A phenylalanine stood out from one helix of our target, an SCP2 domain-containing protein from Myxococcota, and both chains of an antibody Fv met around its ring. Every structure and binding outcome here came from computation, not measurement.

The target was: MPDPKTDFEKNLPEKISSDPDNAKSIDAVFLFKISGDEGGTWTVNCKDDPGVKEGESGDPDCTLELTSEDWQTISDNPSSAMQLYFQGKLKVSGDAMKATKLQQLLG

The starting antibody was: VH: QVQLQQSGGGLVQPGGSMKIFCAASGFTNNILLWDWVRQSPEKGLEWVAEIQLGIRISETYYAESVKGRFTITRDDSKSRMSLQMNSLRAEDTGIYYCSGRTPDNDYWGQGTTVTVSS VL: DIQLTQTPLSLPVSLGDQASISCRSSQSLLGDNGVTLLHWYLQKPGQSPKLLIYKASNRASGVPDRFSGSGSGTDFTLKISSVEAEDLGVYFCSQTYDLLTFGGGTKLEIK

The two are predicted to dock like this:
Amino acid sequence: MPDPKTDFEKNLPEKISSDPDNAKSIDAVFLFKISGDEGGTWTVNCKDDPGVKEGESGDPDCTLELTSEDWQTISDNPSSAMQLYFQGKLKVSGDAMKATKLQQLLG
Amino acid sequence: QVQLQQSGGGLVQPGGSMKIFCAASGFTNNILLWDWVRQSPEKGLEWVAEIQLGIRISETYYAESVKGRFTITRDDSKSRMSLQMNSLRAEDTGIYYCSGRTPDNDYWGQGTTVTVSS
Amino acid sequence: DIQLTQTPLSLPVSLGDQASISCRSSQSLLGDNGVTLLHWYLQKPGQSPKLLIYKASNRASGVPDRFSGSGSGTDFTLKISSVEAEDLGVYFCSQTYDLLTFGGGTKLEIK
């Protein structure tokens, strides 16, 4: 079962490196702040330097904040993201419309 | 400031079709939930349809009374929403509002009247 | 679907009166993060609904202090401490816990 650390440190970097042009088409830098078990902070560059870096870097276009439990909930049922968003459990700041393109990477 | 400008509407016979529109201006990139809500004297405010511009998956939802007859779509330009209404009935008569929602705020259009009458 | 029941349907008042409007939900609107997804709107004649109170108790921008919202779970109240002429119209509660539904409305009018 993928957890946030596995997703950001293994799965997503591999997906970006296998098709960097797909990642660049999103044209945004994302900051993920995941609290709880196997959580962390990661910067996902889908712009000029496609890849994932641990920690906050640059000037993100969009920041997403949620718990590791909610990350798992979204991974198991992606349509739950919008319910969590409206409830305030998934906090999205900045250019939230860029986040609608994340399905291209996160499946 | 976000403004929603509606267009379309008017008189249509039962069984007919009509499309109405909602154009947004201002900064709307943080508005991921878009709704149509209608109002009649008999039913008050009644939710009709919603499109969620999903962070993973975008989805559409419909009130049972309109399911299969109405279709909500978002323009590729992301600044315009529409509602296609088919097989219209007298009960669909009302003022139709579009609304864009964030967790802490919402924005409403001015309303457009749809009258279904023989 | 979540049902919202408003009472009363009509509330005649004199200017300066306190007014109180109730909304009851068929299920709890309290999220597990402590946020209550019940909102209040005022619709004046010829206008679209305007947000007054969001998340049970937060006044929207520009809303006077005489408006207050309270409640949690299934029972909610909107209070107007001293009714002014500009407050007349129809009040709706709404929920966003699951999609969007509205109460039947309460008409605030001069008796």

I'll mark antibody residues HC or LC, for heavy or light chain, numbered sequentially along each; unmarked residues are the target's. That phenylalanine, Phe86, lay against HC Leu33, HC Arg101, HC Pro103 and LC Thr96. CDR-H1 covered Met82, Tyr85 and Met97, CDR-H2 reached across to Pro78 and Leu106, and LC Asp32 formed a salt bridge with Lys89. Each trial edited the best design so far, the baseline.

## Trial 1: HC L32F and LC T96S

Compared with the baseline, the binder carrying HC L32F and LC T96S showed a large loss of predicted affinity. HC Leu32 had nestled among Met82, Tyr85, Ala96 and Met97, while LC Thr96 touched Phe86. The variant could not be placed reliably. The ring may have crowded its neighbours, or serine may have lacked a useful methyl group.

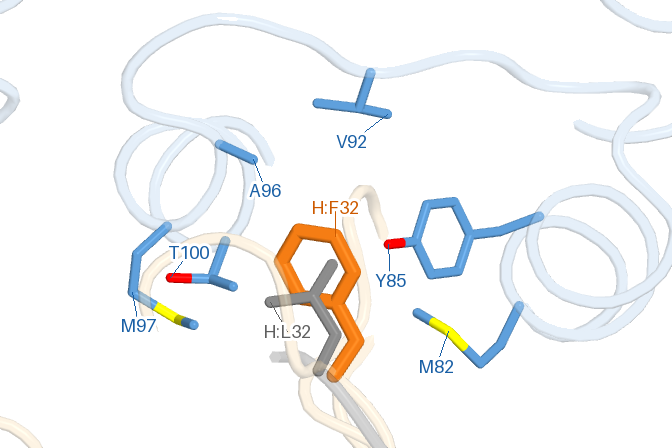
HC L32F, with the old side chain gray, the new one orange, and target residues including Met82, Tyr85 and Met97 blue. Only one of the repeated predictions is pictured each time, with dashes for its possible hydrogen bonds; only those that persist from model to model count as bonds in the text.

## Trial 2: HC G54D

HC G54D appeared to impair modelled binding. This CDR-H2 glycine had only grazed Met82 and Thr100. Aspartate rested on Ala81 and hydrogen-bonded to the Met82 backbone, while its own backbone bonded to Gln103. Why didn't the added contacts help? Perhaps stripping water from a carboxylate cost more than they repaid.

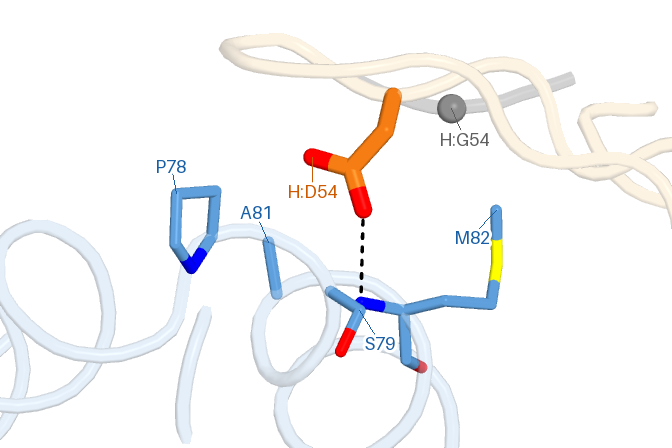
HC G54D beside target Pro78, Ser79, Ala81 and Met82.

## Trial 3: HC I55M and HC P103I

The prediction for HC I55M with HC P103I was strongly affinity-reducing. HC Ile55 had contacted Met82, Tyr85, Leu90 and Ala99, and HC Pro103 had leaned on Tyr85 and Phe86. No dependable complex emerged. Both replacements were hydrophobic, which suggested that shape or loop rigidity mattered too.

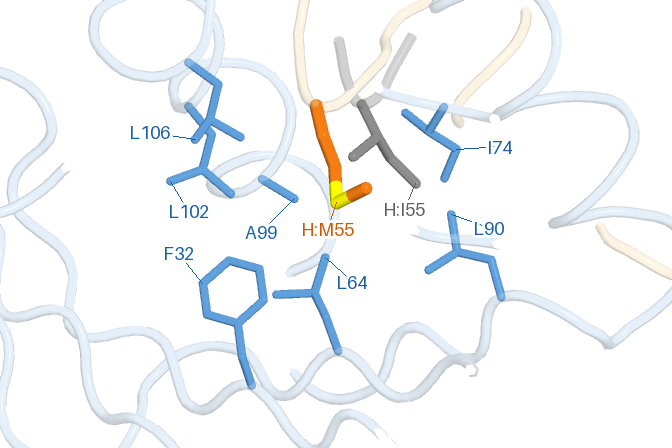
HC I55M among target residues including Leu64, Ile74, Leu90 and Ala99.

## Trial 4: HC P103L

Against the baseline, HC P103L alone brought a steep drop in computed affinity. It removed the CDR-H3 proline from beside Tyr85 and Phe86 and left the binding geometry uncertain. Proline restrains the backbone and offers aromatics a compact ring to stack on, and leucine probably could not substitute.

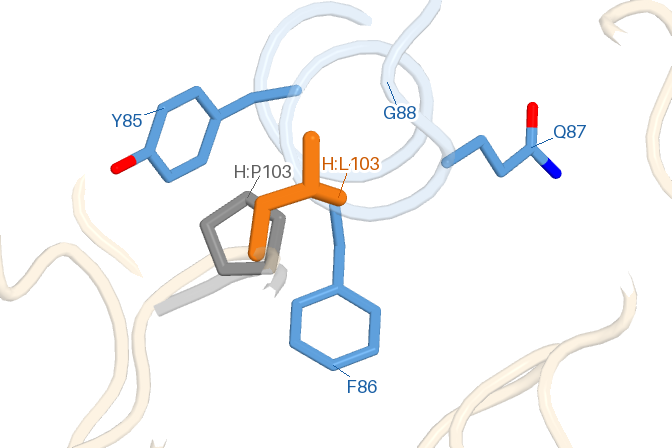
HC P103L, laid onto the earlier design's pose, near target Tyr85 and Phe86.

## Trial 5: HC N29M and HC R101T

HC N29M with HC R101T appeared to impair predicted binding severely. HC Asn29 had hydrogen-bonded to Asp95 and paired its backbone with those of Ala96 and Met97; HC Arg101 had lain against Phe86. Methionine lacks the amide, and threonine lacks arginine's reach. Either could have mattered, but there was no trustworthy pose to inspect.

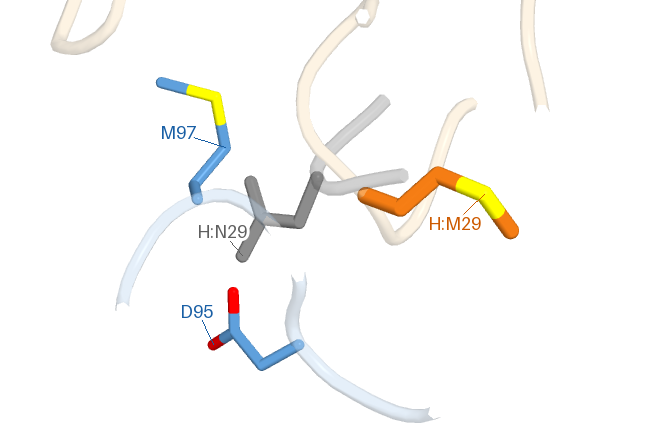
HC N29M, laid onto the earlier design's pose, near target Asp95 and Met97.

## Trial 6: LC L38F

The computed verdict on LC L38F was roughly affinity-neutral. Neither leucine nor phenylalanine at this CDR-L1 position kept in contact with the target, which plausibly explained the indifference. The starting design remained the baseline.

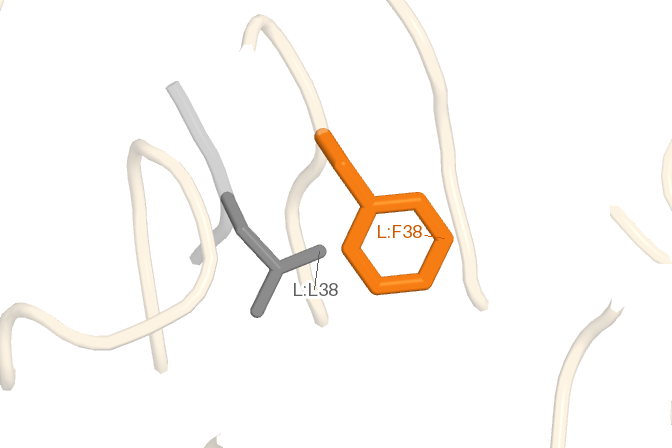
LC L38F, with no target residue close enough to draw.

## Trial 7: HC L53I

Relative to the baseline, the HC L53I binder lost predicted affinity. Isoleucine kept the Met97 contact and added Thr100. Elsewhere, though, HC Leu32 left Met97, HC Ile55 left Ala99, and the Lys89 salt bridge broke. Branching next to the backbone may have shifted how the antibody sat.

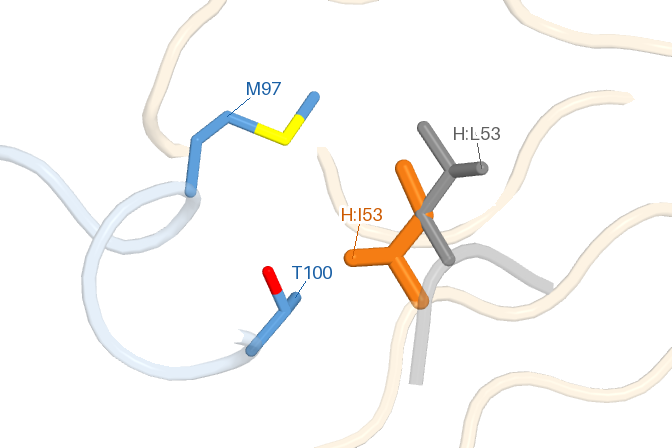
HC L53I beside target Met97 and Thr100.

## Trial 8: HC L53F and LC L30Q

HC L53F with LC L30Q appeared to improve modelled binding, and both entered the baseline. The ring spanned Met97 and Thr100, while LC position 30 had no steady contact before or after. The backbones of HC Gly54 and HC Ile55 gained hydrogen bonds to Gln103, HC Ile55 traded Leu90 for Leu64, and HC Leu32 left Met82. This reseating of CDR-H2 may have helped, though neither edit was tested alone.

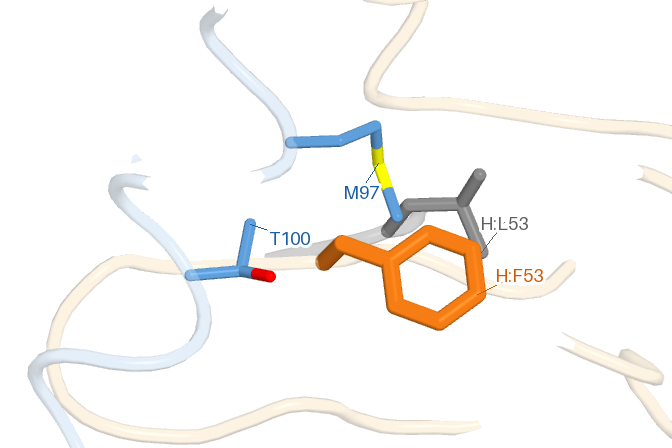
HC L53F beside target Met97 and Thr100.

## Trial 9: LC G31F

For LC G31F, the prediction was affinity-enhancing, and the edit was kept. Glycine had scarcely reached Gln87, whereas phenylalanine lay against both Gln83 and Gln87, a helical turn apart. Glutamine's methylenes and flat amide can support a ring, so CDR-L1 probably gained useful packing at the rim.

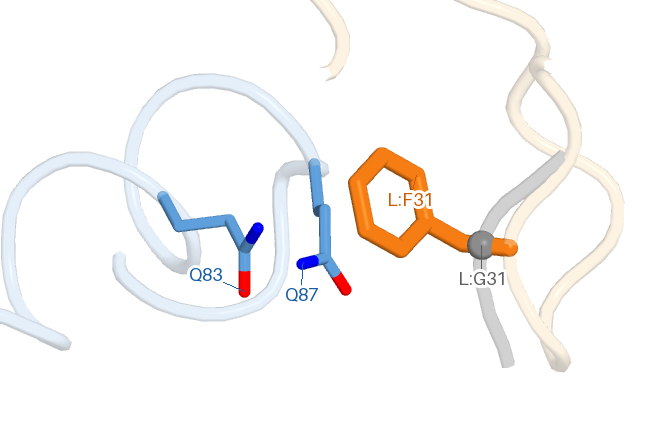
LC G31F beside target Gln83 and Gln87.

## Trial 10: HC F53L and HC S58T

Compared with that baseline, the binder carrying HC F53L and HC S58T gained predicted affinity, and both edits went forward. The restored leucine held Met97 and Thr100, so those contacts needed no ring. Threonine preserved serine's hydrogen bond to Gln103. Nearby, HC Leu32 settled onto Thr100 and HC Glu59 onto Ser79. Threonine may have steadied CDR-H2, but the two contributions could not be separated.

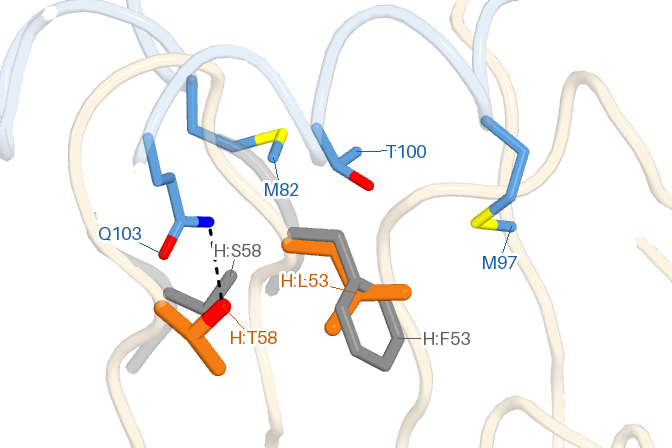
HC F53L and HC S58T with target Met82, Met97, Thr100 and Gln103.

## Trial 11: HC L32F and HC G54H

HC L32F with HC G54H appeared to weaken computed binding. Phenylalanine kept leucine's partners and added Met82. Histidine retained the backbone bond to Gln103, touched Ser79, Ala81 and Met82, and bonded to the Pro78 backbone. However, HC Ile55 lost Leu64, and LC Asn33 lost Lys89. The added bulk may have displaced better packing.

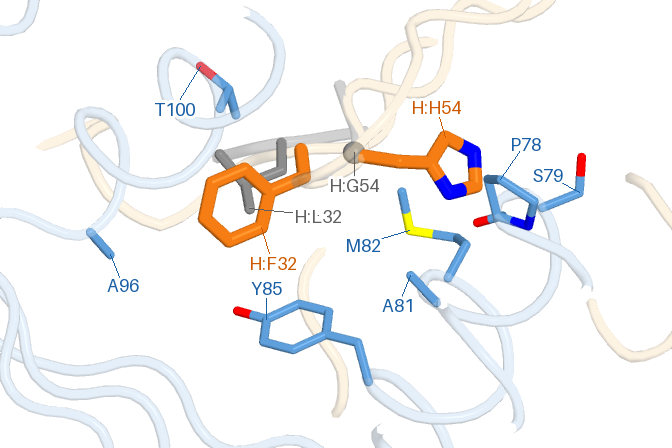
HC L32F and HC G54H among target residues including Pro78, Met82 and Tyr85.

## Trial 12: HC T28N and HC R56G

The modelled effect of HC T28N with HC R56G was sharply affinity-reducing. HC Thr28 had merely brushed Met97, and asparagine found no lasting partner. HC Arg56 had stretched along Ile74, Pro78 and Leu106, hydrogen-bonding to Ser75 and the Leu106 backbone. Glycine offered only a backbone bond to Gln103, and packing on Met82 and Thr100 thinned elsewhere. Losing arginine seemed the likelier cause, although it was not isolated.

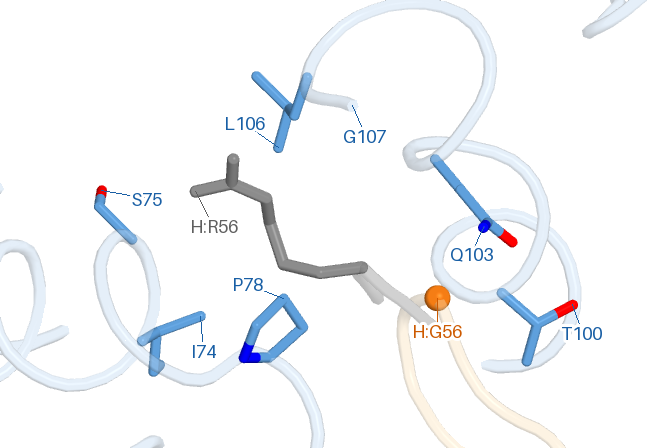
HC R56G among target residues including Ile74, Ser75, Pro78 and Leu106.

## Trial 13: HC L33F and HC G54D

Next to the baseline, the binder with HC L33F and HC G54D showed far lower predicted affinity. Phenylalanine touched Met82 and Phe86, as leucine had. Aspartate kept the backbone bond to Gln103 and pressed against Met82, while HC Leu32 lost Thr100 and the Lys89 salt bridge disappeared. Burying aspartate may again have been costly, with the larger ring possibly adding strain.

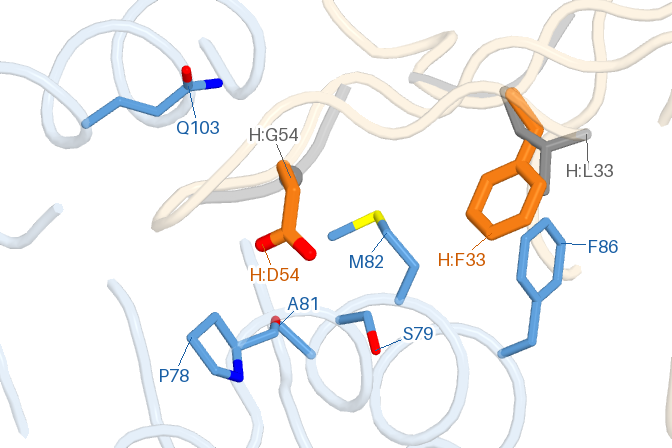
HC G54D and HC L33F among target residues including Met82, Phe86 and Gln103.

## Trial 14: LC L37I

LC L37I appeared to have essentially no effect on modelled binding, and the baseline stayed. Both side chains only skimmed Phe86, so moving a branch probably changed little that the target could feel.

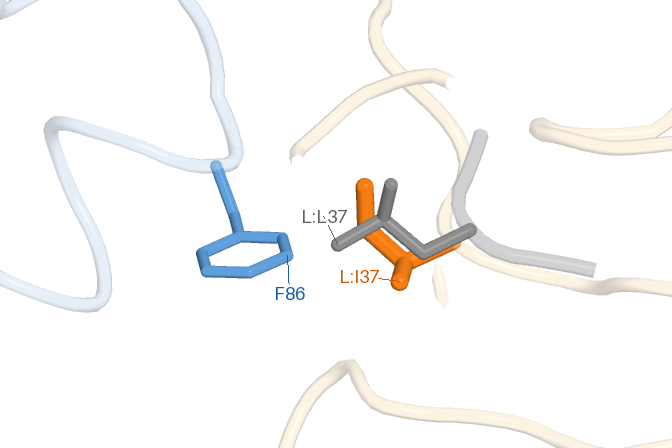
LC L37I near target Phe86.

## Trial 15: HC I55E and LC N33S

The prediction for HC I55E with LC N33S was heavily affinity-reducing. HC Ile55 had packed against Leu64 and Ala99 and shared a backbone hydrogen bond with Gln103; glutamate simply rested on Gln103. LC Ser33 lost asparagine's bond to the Gln87 backbone and its packing on Lys89. Charge probably suited the hydrophobic pocket poorly, and serine may have been too short, but their shares remained unknown.

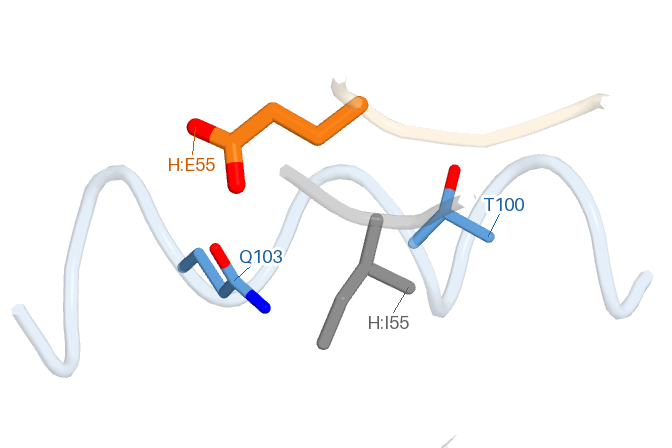
HC I55E, with the old binder laid onto the new pose, near target Thr100 and Gln103.

## What this target wanted

The best design came from trial 10. It carried HC S58T, LC L30Q and LC G31F, and was predicted to bind far better than the start, with a confidently modelled interface.

Its sequence was: VH: QVQLQQSGGGLVQPGGSMKIFCAASGFTNNILLWDWVRQSPEKGLEWVAEIQLGIRITETYYAESVKGRFTITRDDSKSRMSLQMNSLRAEDTGIYYCSGRTPDNDYWGQGTTVTVSS VL: DIQLTQTPLSLPVSLGDQASISCRSSQSLQFDNGVTLLHWYLQKPGQSPKLLIYKASNRASGVPDRFSGSGSGTDFTLKISSVEAEDLGVYFCSQTYDLLTFGGGTKLEIK

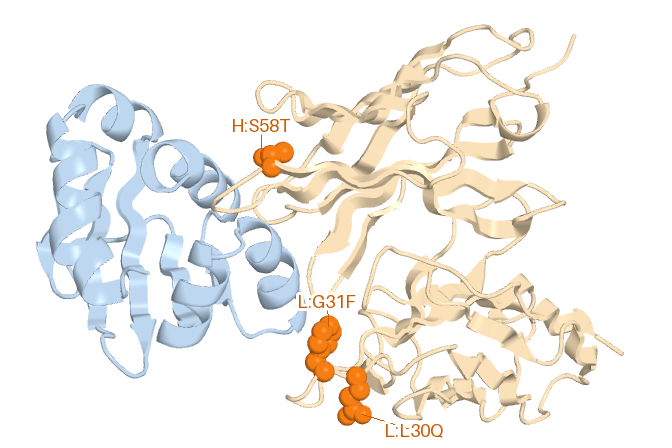
The whole final complex, target pale blue and binder pale orange, with side chains that differ from the start as orange spheres.

So what should you take away? The predictions favored closely fitted hydrophobic side chains at the centre: HC Leu32 and HC Leu53 over Met97 and Thr100, HC Leu33 on Met82 and Phe86, HC Ile55 toward Leu64 and Ala99, and HC Pro103 against Tyr85 and Phe86. They also favored an aromatic ring at LC position 31, beside Gln87, and glycine at HC position 54.

On the weaker evidence of paired edits, they favored long arginines at HC positions 56 and 101, and hydrogen bonds from HC Asn29 to Asp95, HC Thr58 to Gln103, and LC Asn33 to Gln87. The best model also kept LC Asp32 paired with Lys89.

They disfavored aspartate at HC position 54, isoleucine at HC position 53 and leucine at HC position 103, as well as combinations that enlarged the CDR-H1 leucines or put a charge at HC position 55. Extra contacts alone did not ensure better predicted binding.